Student: The target is a helix-turn-helix domain protein from Bacteroidota: MIRDSDKITLKQLGGRIKVLRLAKKLTFRKMALRCNVDFSDIQKIESGKVNITVITLIELAKALEVEPMELLNFNES

The starting binder is an antibody Fv: VH: EVQLQQSGAELVKPGASVKLSCKASGYTFTDDLMHWVKQRPGRGLEWIGRIDPLLDEAKYNLKFKSKATLTVDKPSSTAYMQLSSLTSEDSAVYYCARGSEELSQAMDYWGQGTTLTVSS VL: QAVVTQESALTTSPGETVTLTCRSSTGAVLDDYNVNWVQEKPRHLFTGLIGGDNNRVPGVPARFSGSLIGNKAALTITGAQTEDEAIYFCALNTGSTVVFGGGTKLTVL

Folding the sequences together gives this model.
Amino acid sequence: MIRDSDKITLKQLGGRIKVLRLAKKLTFRKMALRCNVDFSDIQKIESGKVNITVITLIELAKALEVEPMELLNFNES
Amino acid sequence: EVQLQQSGAELVKPGASVKLSCKASGYTFTDDLMHWVKQRPGRGLEWIGRIDPLLDEAKYNLKFKSKATLTVDKPSSTAYMQLSSLTSEDSAVYYCARGSEELSQAMDYWGQGTTLTVSS
Amino acid sequence: QAVVTQESALTTSPGETVTLTCRSSTGAVLDDYNVNWVQEKPRHLFTGLIGGDNNRVPGVPARFSGSLIGNKAALTITGAQTEDEAIYFCALNTGSTVVFGGGTKLTVL
Repeated sequence: MIRDSDKITLKQLGGRIKVLRLAKKLTFRKMALRCNVDFSDIQKIESGKVNITVITLIELAKALEVEPMELLNFNES
Repeated sequence: EVQLQQSGAELVKPGASVKLSCKASGYTFTDDLMHWVKQRPGRGLEWIGRIDPLLDEAKYNLKFKSKATLTVDKPSSTAYMQLSSLTSEDSAVYYCARGSEELSQAMDYWGQGTTLTVSS
Repeated sequence: QAVVTQESALTTSPGETVTLTCRSSTGAVLDDYNVNWVQEKPRHLFTGLIGGDNNRVPGVPARFSGSLIGNKAALTITGAQTEDEAIYFCALNTGSTVVFGGGTKLTVL
């Protein structure tokens, strides 16, 4: 069960991923071609619906061409 | 402007098959998904499935997996739904609806509907 | 398969705020679904209003807003207008399947 406080963190992660994806002008399907994560799962992750694994975090960072730590930097612009 | 133009009403006999069409305009056909929805009076809306025109991949409601087949023709920007082994339970209005990729596949634009009547 | 429940009917007046809700039998709407709100007007005129829980479809009036409240999804119409008289469906989307609610008939008197 995802706690309410954890949902806030997951939405922050999703928001950070969205900013980076749109900066690269990627659709979900184009992003999914760059990594081993299905596009509908990327949609759920951006919506804050999924507590992802570290391996999934690394896959998303690869698709976005950033270091994995950048995905956790959601307190910065 | 996004428009989805569906084919005209169909009157068919039980046991036959029918192929309904949905022609899209006003956007790049492969940029978004296409849903199909069934409406019967008093029974609300039922999601049949959706097709991804970019990947030519369909997902189905399990209830309809053996009933409906979704295809696309990219050059004509047209989505198709074939319904097989028709019974009176298939009499309904059928809609196509665009699934916006950026809005988590939300059905943002809808066709006008195609009425299918299955009668003996 | 989840059962999605909506109010069968609601009545409001022009200028009032009304909230329609959407609940899933399988648990909190927030955990597994993205919410889509759709309006049906007479002669089978369907229009998407909200996708991704709370994002308006471009061109939808600002009086329509989506939210998640507790274990329910909500569509709020702030300052209802007579033209908002319609049937409103929620659809819960997992990415691979979609389940519609039964629809809410909104009357604006």

What is the site like?

Tutor: It is mostly helical and rich in positive charge, with K18, R21, R29, K30 and K49 alongside T27, F28, L33, Q43, E46 and S47. Target residues have no prefix; H: and L: mark the binder's heavy and light chains, each numbered sequentially. However believable, the structures and binding effects here are computed, not measured.

Student: The first mutant combines H:D32→T, H:S104→D and L:T94→E. What happens?

Tutor: H:D32 grazes R29, H:S104 grazes Q43 and S47, and the L:T94 backbone hydrogen-bonds to K44. The mutant is predicted to bind worse, so the start remains the running best. No reliable pose emerges to explain why.

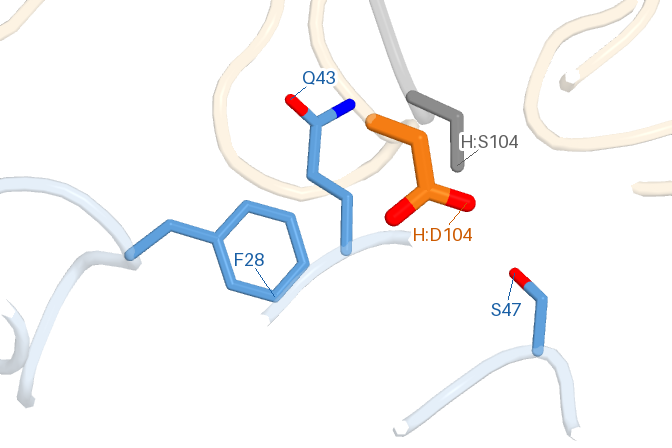
H:S104→D near F28, Q43 and S47, with the old side chain gray, the new one orange and target residues blue. Each close-up shows one of several predicted models, with close polar atoms joined by dashes; a bond that most other predictions lack is treated as absent in the text.

Student: What about H:E101→D with H:S104→K, both in CDR-H3?

Tutor: H:E101 lies against T27, F28 and R29, hydrogen-bonds to the F28 and R29 backbone, and salt-bridges R29; its own backbone bonds to Q43. H:S104 makes only glancing contacts. Predicted binding is improved, making this the running best.

The shorter H:D101 gives up R29 packing and the Q43 bond but keeps the rest. H:K104 rests against Q43 and hydrogen-bonds to S47, though near the like-charged K49. Elsewhere, H:D31 gains a salt bridge to K30, L:N34 loses its S47 bond, and H:E102 approaches the acidic E46. Lysine's reach or aspartate's compact fit may help, but their effects cannot be separated.

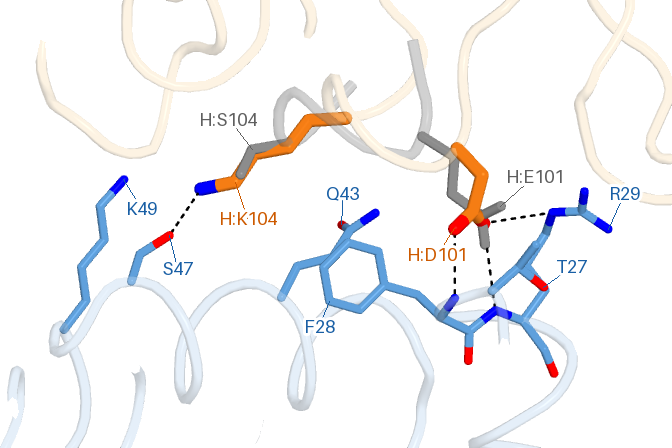
H:E101→D and H:S104→K with T27, F28, R29, Q43, S47 and K49.

Student: And H:T30→D, H:D31→N and H:L33→T, in CDR-H1?

Tutor: The H:T30 and H:D31 backbones hydrogen-bond to R29, which H:L33 leans on. H:D31 also contacts T27 and salt-bridges K30. Computed binding goes up, and all three mutations carry forward. The backbone bonds and T27 contact persist, while H:T33 only skims R29. Now H:D30 salt-bridges K30 and H:N31 hydrogen-bonds to it, a shared grip that may explain the gain.

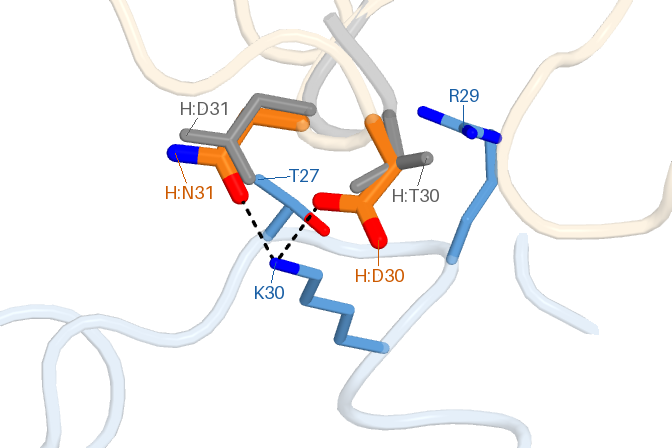
H:T30→D and H:D31→N beside T27, R29 and K30.

Student: How does H:N31→D with H:D101→R fare?

Tutor: H:N31 touches T27 and K30, while H:D101 holds T27, F28 and R29. The modelled interaction gets much weaker, with no dependable pose. Arginine probably repels R29 and cannot accept backbone hydrogen bonds as aspartate does.

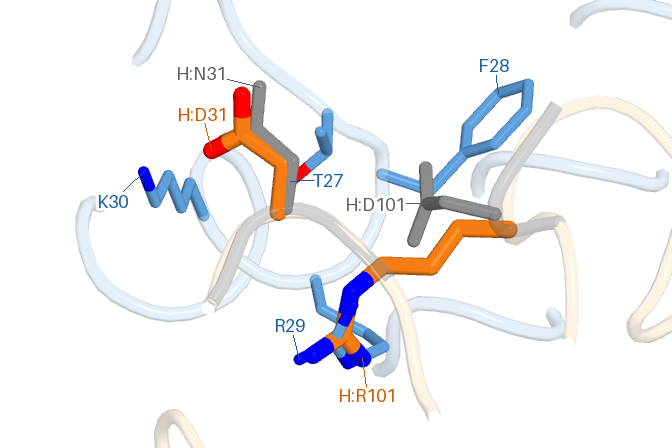
H:D101→R and H:N31→D overlaid on the earlier pose, with T27, F28, R29 and K30.

Student: What of H:D30→E with H:D101→I?

Tutor: H:D30 pairs with K30, and H:D101 with R29. Predicted binding is sharply reduced, and the binder's placement is uncertain. Glutamate preserves the charge, so the likelier cause is isoleucine, whose side chain forms neither salt bridges nor hydrogen bonds.

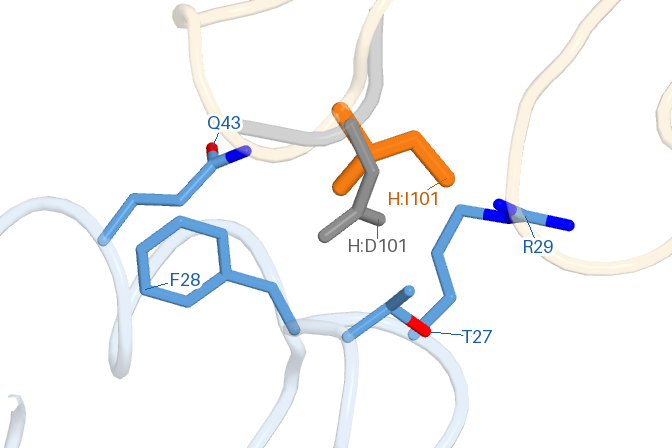
H:D101→I overlaid on the earlier pose, near T27, F28, R29 and Q43.

Student: And H:N31→K with L:D31→E?

Tutor: H:N31 contacts T27, R29 and K30; L:D31 brushes K49. This mutant is predicted to bind far worse. The pose shifts, H:K31 retains only its backbone bond to R29, and the H:D30 bridge to K30 disappears. New contacts include a salt bridge from L:E31 to K7, but they apparently cannot offset placing a positive charge near K30.

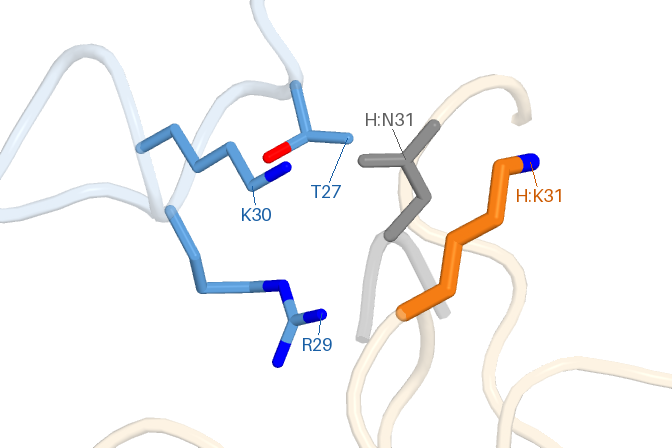
H:N31→K beside T27, R29 and K30.

Student: What do H:T33→Y and H:E102→Y do?

Tutor: H:T33 skims R29, and H:E102 salt-bridges R21. Computed binding goes down steeply, leaving no trustworthy pose. The lost charge pair or crowding by either ring could be responsible.

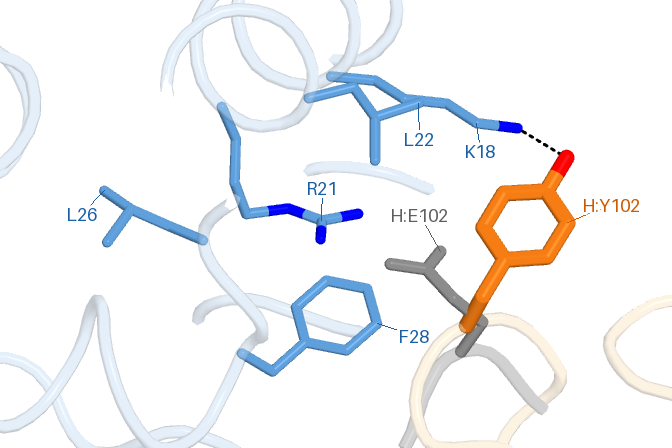
H:E102→Y among K18, R21, L22, L26 and F28.

Student: How about H:D30→L with H:D101→N?

Tutor: These aspartates bridge to K30 and R29, respectively. Replacing them is predicted to impair binding severely, and the new contacts are unresolved. Asparagine nearly matches aspartate's shape, which suggests charge matters, although both acids vanish together here.

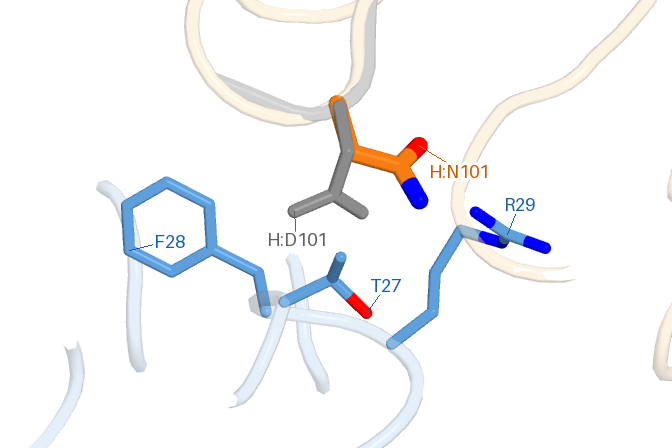
H:D101→N overlaid on the earlier pose, beside T27, F28 and R29.

Student: And H:D32→T with H:D101→W?

Tutor: H:D32 grazes R29, whereas H:D101 grips its side chain and backbone. The modelled interaction gets far weaker, without a settled pose. Tryptophan is uncharged and plausibly too bulky for the aspartate's niche.

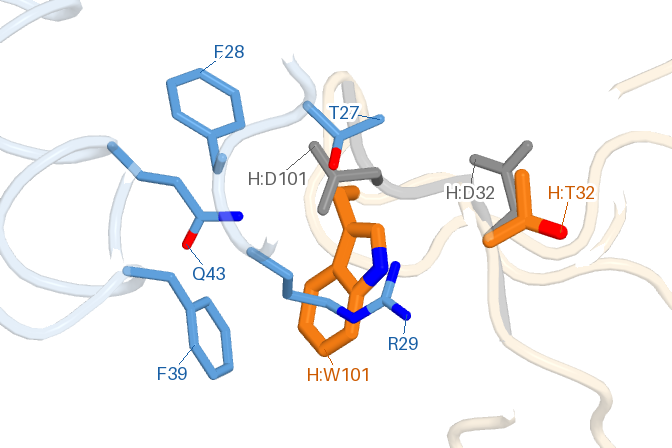
H:D101→W and H:D32→T overlaid on the earlier pose, with T27, F28, R29, F39 and Q43.

Student: What happens with H:L54→A and L:D31→V?

Tutor: H:L54, in CDR-H2, nestles against R29, K30 and the target's L33; L:D31 brushes K49. Predicted binding is greatly reduced. H:A54 hardly reaches R29, and L:V31 has no lasting contact. Although H:L55 now meets the target's L33, losing the hydrophobic packing of H:L54 probably costs more. Removing the light-chain acid may contribute.

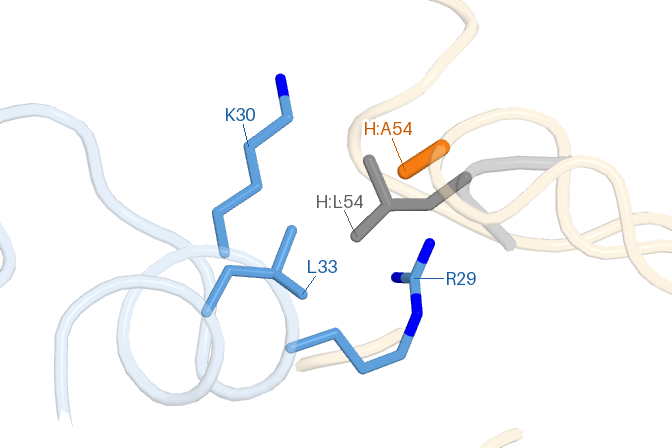
H:L54→A facing target residues R29, K30 and L33.

Student: And H:D32→Q with H:T33→P?

Tutor: Both old residues touch R29 only lightly. Computed binding goes down markedly. In a shifted pose, H:Q32 still grazes R29, H:P33 presses against it, and H:R50 and H:L55 reach F39. However, H:D30 and H:N31 lose their bonds to K30, perhaps because proline or the missing charge reshapes CDR-H1.

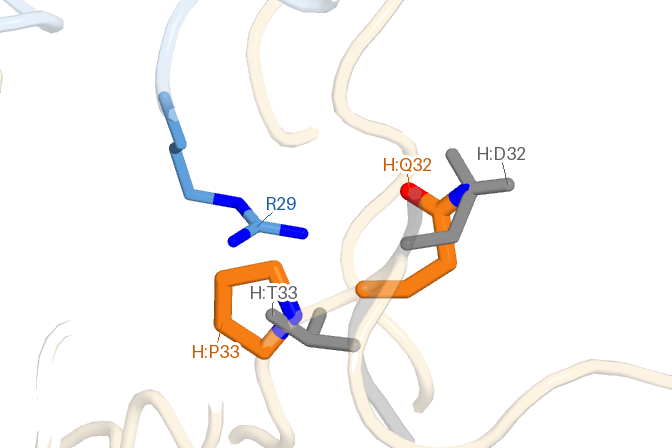
H:T33→P and H:D32→Q next to R29.

Student: What about H:D30→T, H:L54→Q and L:D53→R?

Tutor: H:D30 bridges to K30, H:L54 covers R29, K30 and the target's L33, and L:D53 hydrogen-bonds to S47 and salt-bridges K49. The combination is predicted to bind much worse and has no reliable pose. Arginine may repel K49, while the other mutations presumably sacrifice a salt bridge and nonpolar packing.

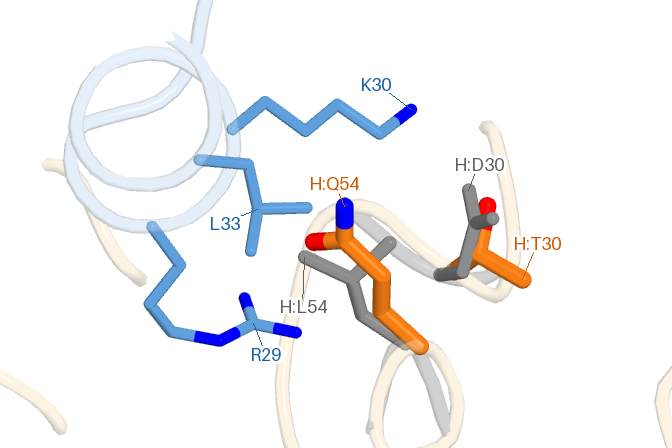
H:L54→Q and H:D30→T overlaid on the earlier pose, with target residues R29, K30 and L33.

Student: How do H:P53→A and H:Q105→G fare?

Tutor: H:P53 has no stable target contact, and H:Q105 just brushes R29. The modelled interaction gets stronger, and this becomes the running best. Neither new residue steadily touches the target, but H:K104 picks up a hydrogen bond to S47, and H:E102 adds a salt bridge to K18 while nearing E46. The benefit seems indirect, perhaps from loops that settle more freely.

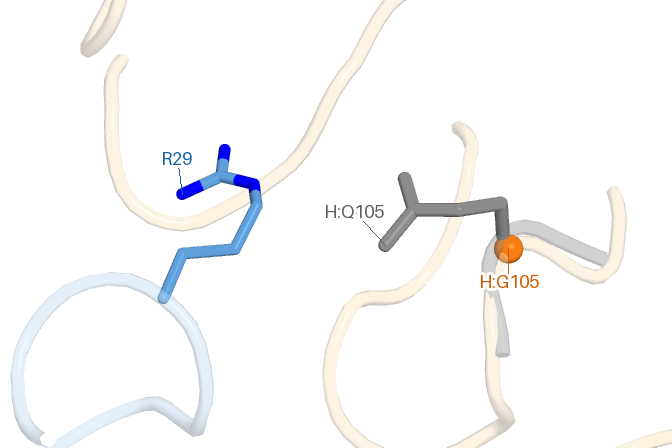
H:Q105→G near R29.

Student: And H:N31→H with H:K104→T?

Tutor: H:N31 rests on T27 and bonds to K30; H:K104 rests on Q43 and bonds to S47. These mutations are predicted to impair binding greatly, with the pose left uncertain. Threonine may be too short to replace lysine, and histidine may fit poorly beside K30.

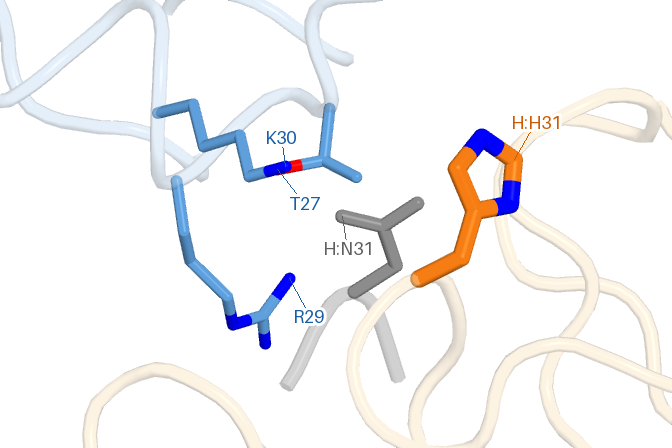
H:N31→H beside T27, R29 and K30.

Student: What comes of H:D30→P, H:D32→N and H:D101→S?

Tutor: H:D30 pairs with K30, H:D32 grazes R29, and H:D101 holds T27 through R29. Computed binding goes far down, and no clear pose emerges. Stripping these acids likely removes much of the attraction to this basic surface.

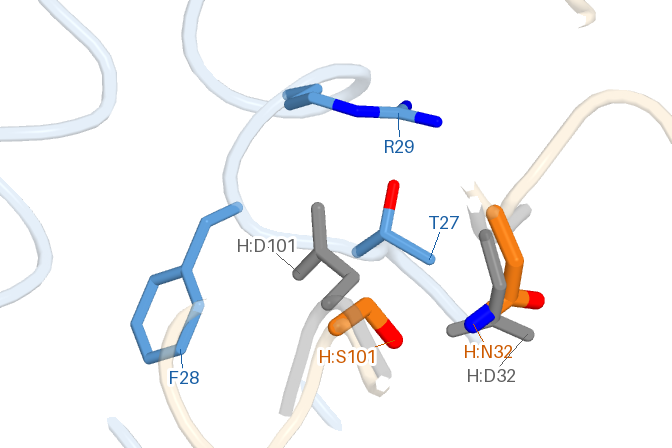
H:D101→S and H:D32→N overlaid on the earlier pose, near T27, F28 and R29.

Student: Which design is best overall?

Tutor: It carries H:T30→D, H:D31→N, H:L33→T, H:P53→A, H:E101→D, H:S104→K and H:Q105→G, with the light chain unchanged. It is predicted to bind far better than the start, with a confidently modelled interface. Its sequence is: VH: EVQLQQSGAELVKPGASVKLSCKASGYTFDNDTMHWVKQRPGRGLEWIGRIDALLDEAKYNLKFKSKATLTVDKPSSTAYMQLSSLTSEDSAVYYCARGSDELKGAMDYWGQGTTLTVSS VL: QAVVTQESALTTSPGETVTLTCRSSTGAVLDDYNVNWVQEKPRHLFTGLIGGDNNRVPGVPARFSGSLIGNKAALTITGAQTEDEAIYFCALNTGSTVVFGGGTKLTVL

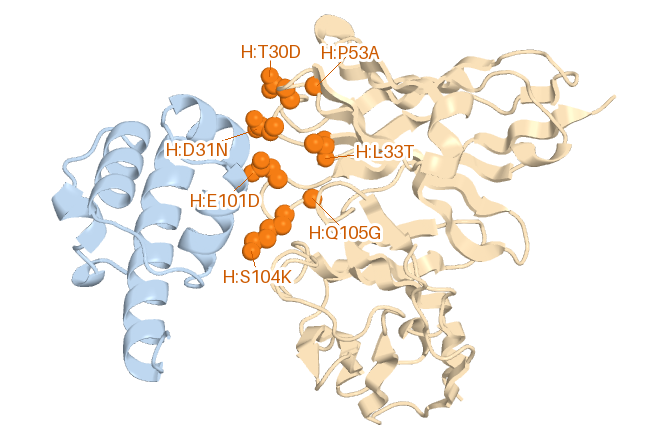
The whole final complex, with the target pale blue, the binder pale orange and side chains that differ from the start as orange spheres.

Student: What does this target want from a binder?

Tutor: The predictions favor acids placed against its basic residues. Central is H:D101, whose carboxylate engages both the R29 side chain and the F28 and R29 backbone. Around it, H:D52 pairs with R29, H:D30 with K30, H:E102 with K18 and R21, and L:D53 with K49. They also favor a hydrogen-bonding amide at H:N31, hydrophobic bulk at H:L54, and the long H:K104 reaching Q43 and S47, with small residues at H:A53 and H:G105.

They disfavor losing the acid at H:D101, putting positive charge at H:N31 or L:D53, and making H:L54 small or polar. Mutants with proline or tyrosine replacing H:T33 also fare poorly. Because every mutant combines mutations, each single-position preference remains an inference.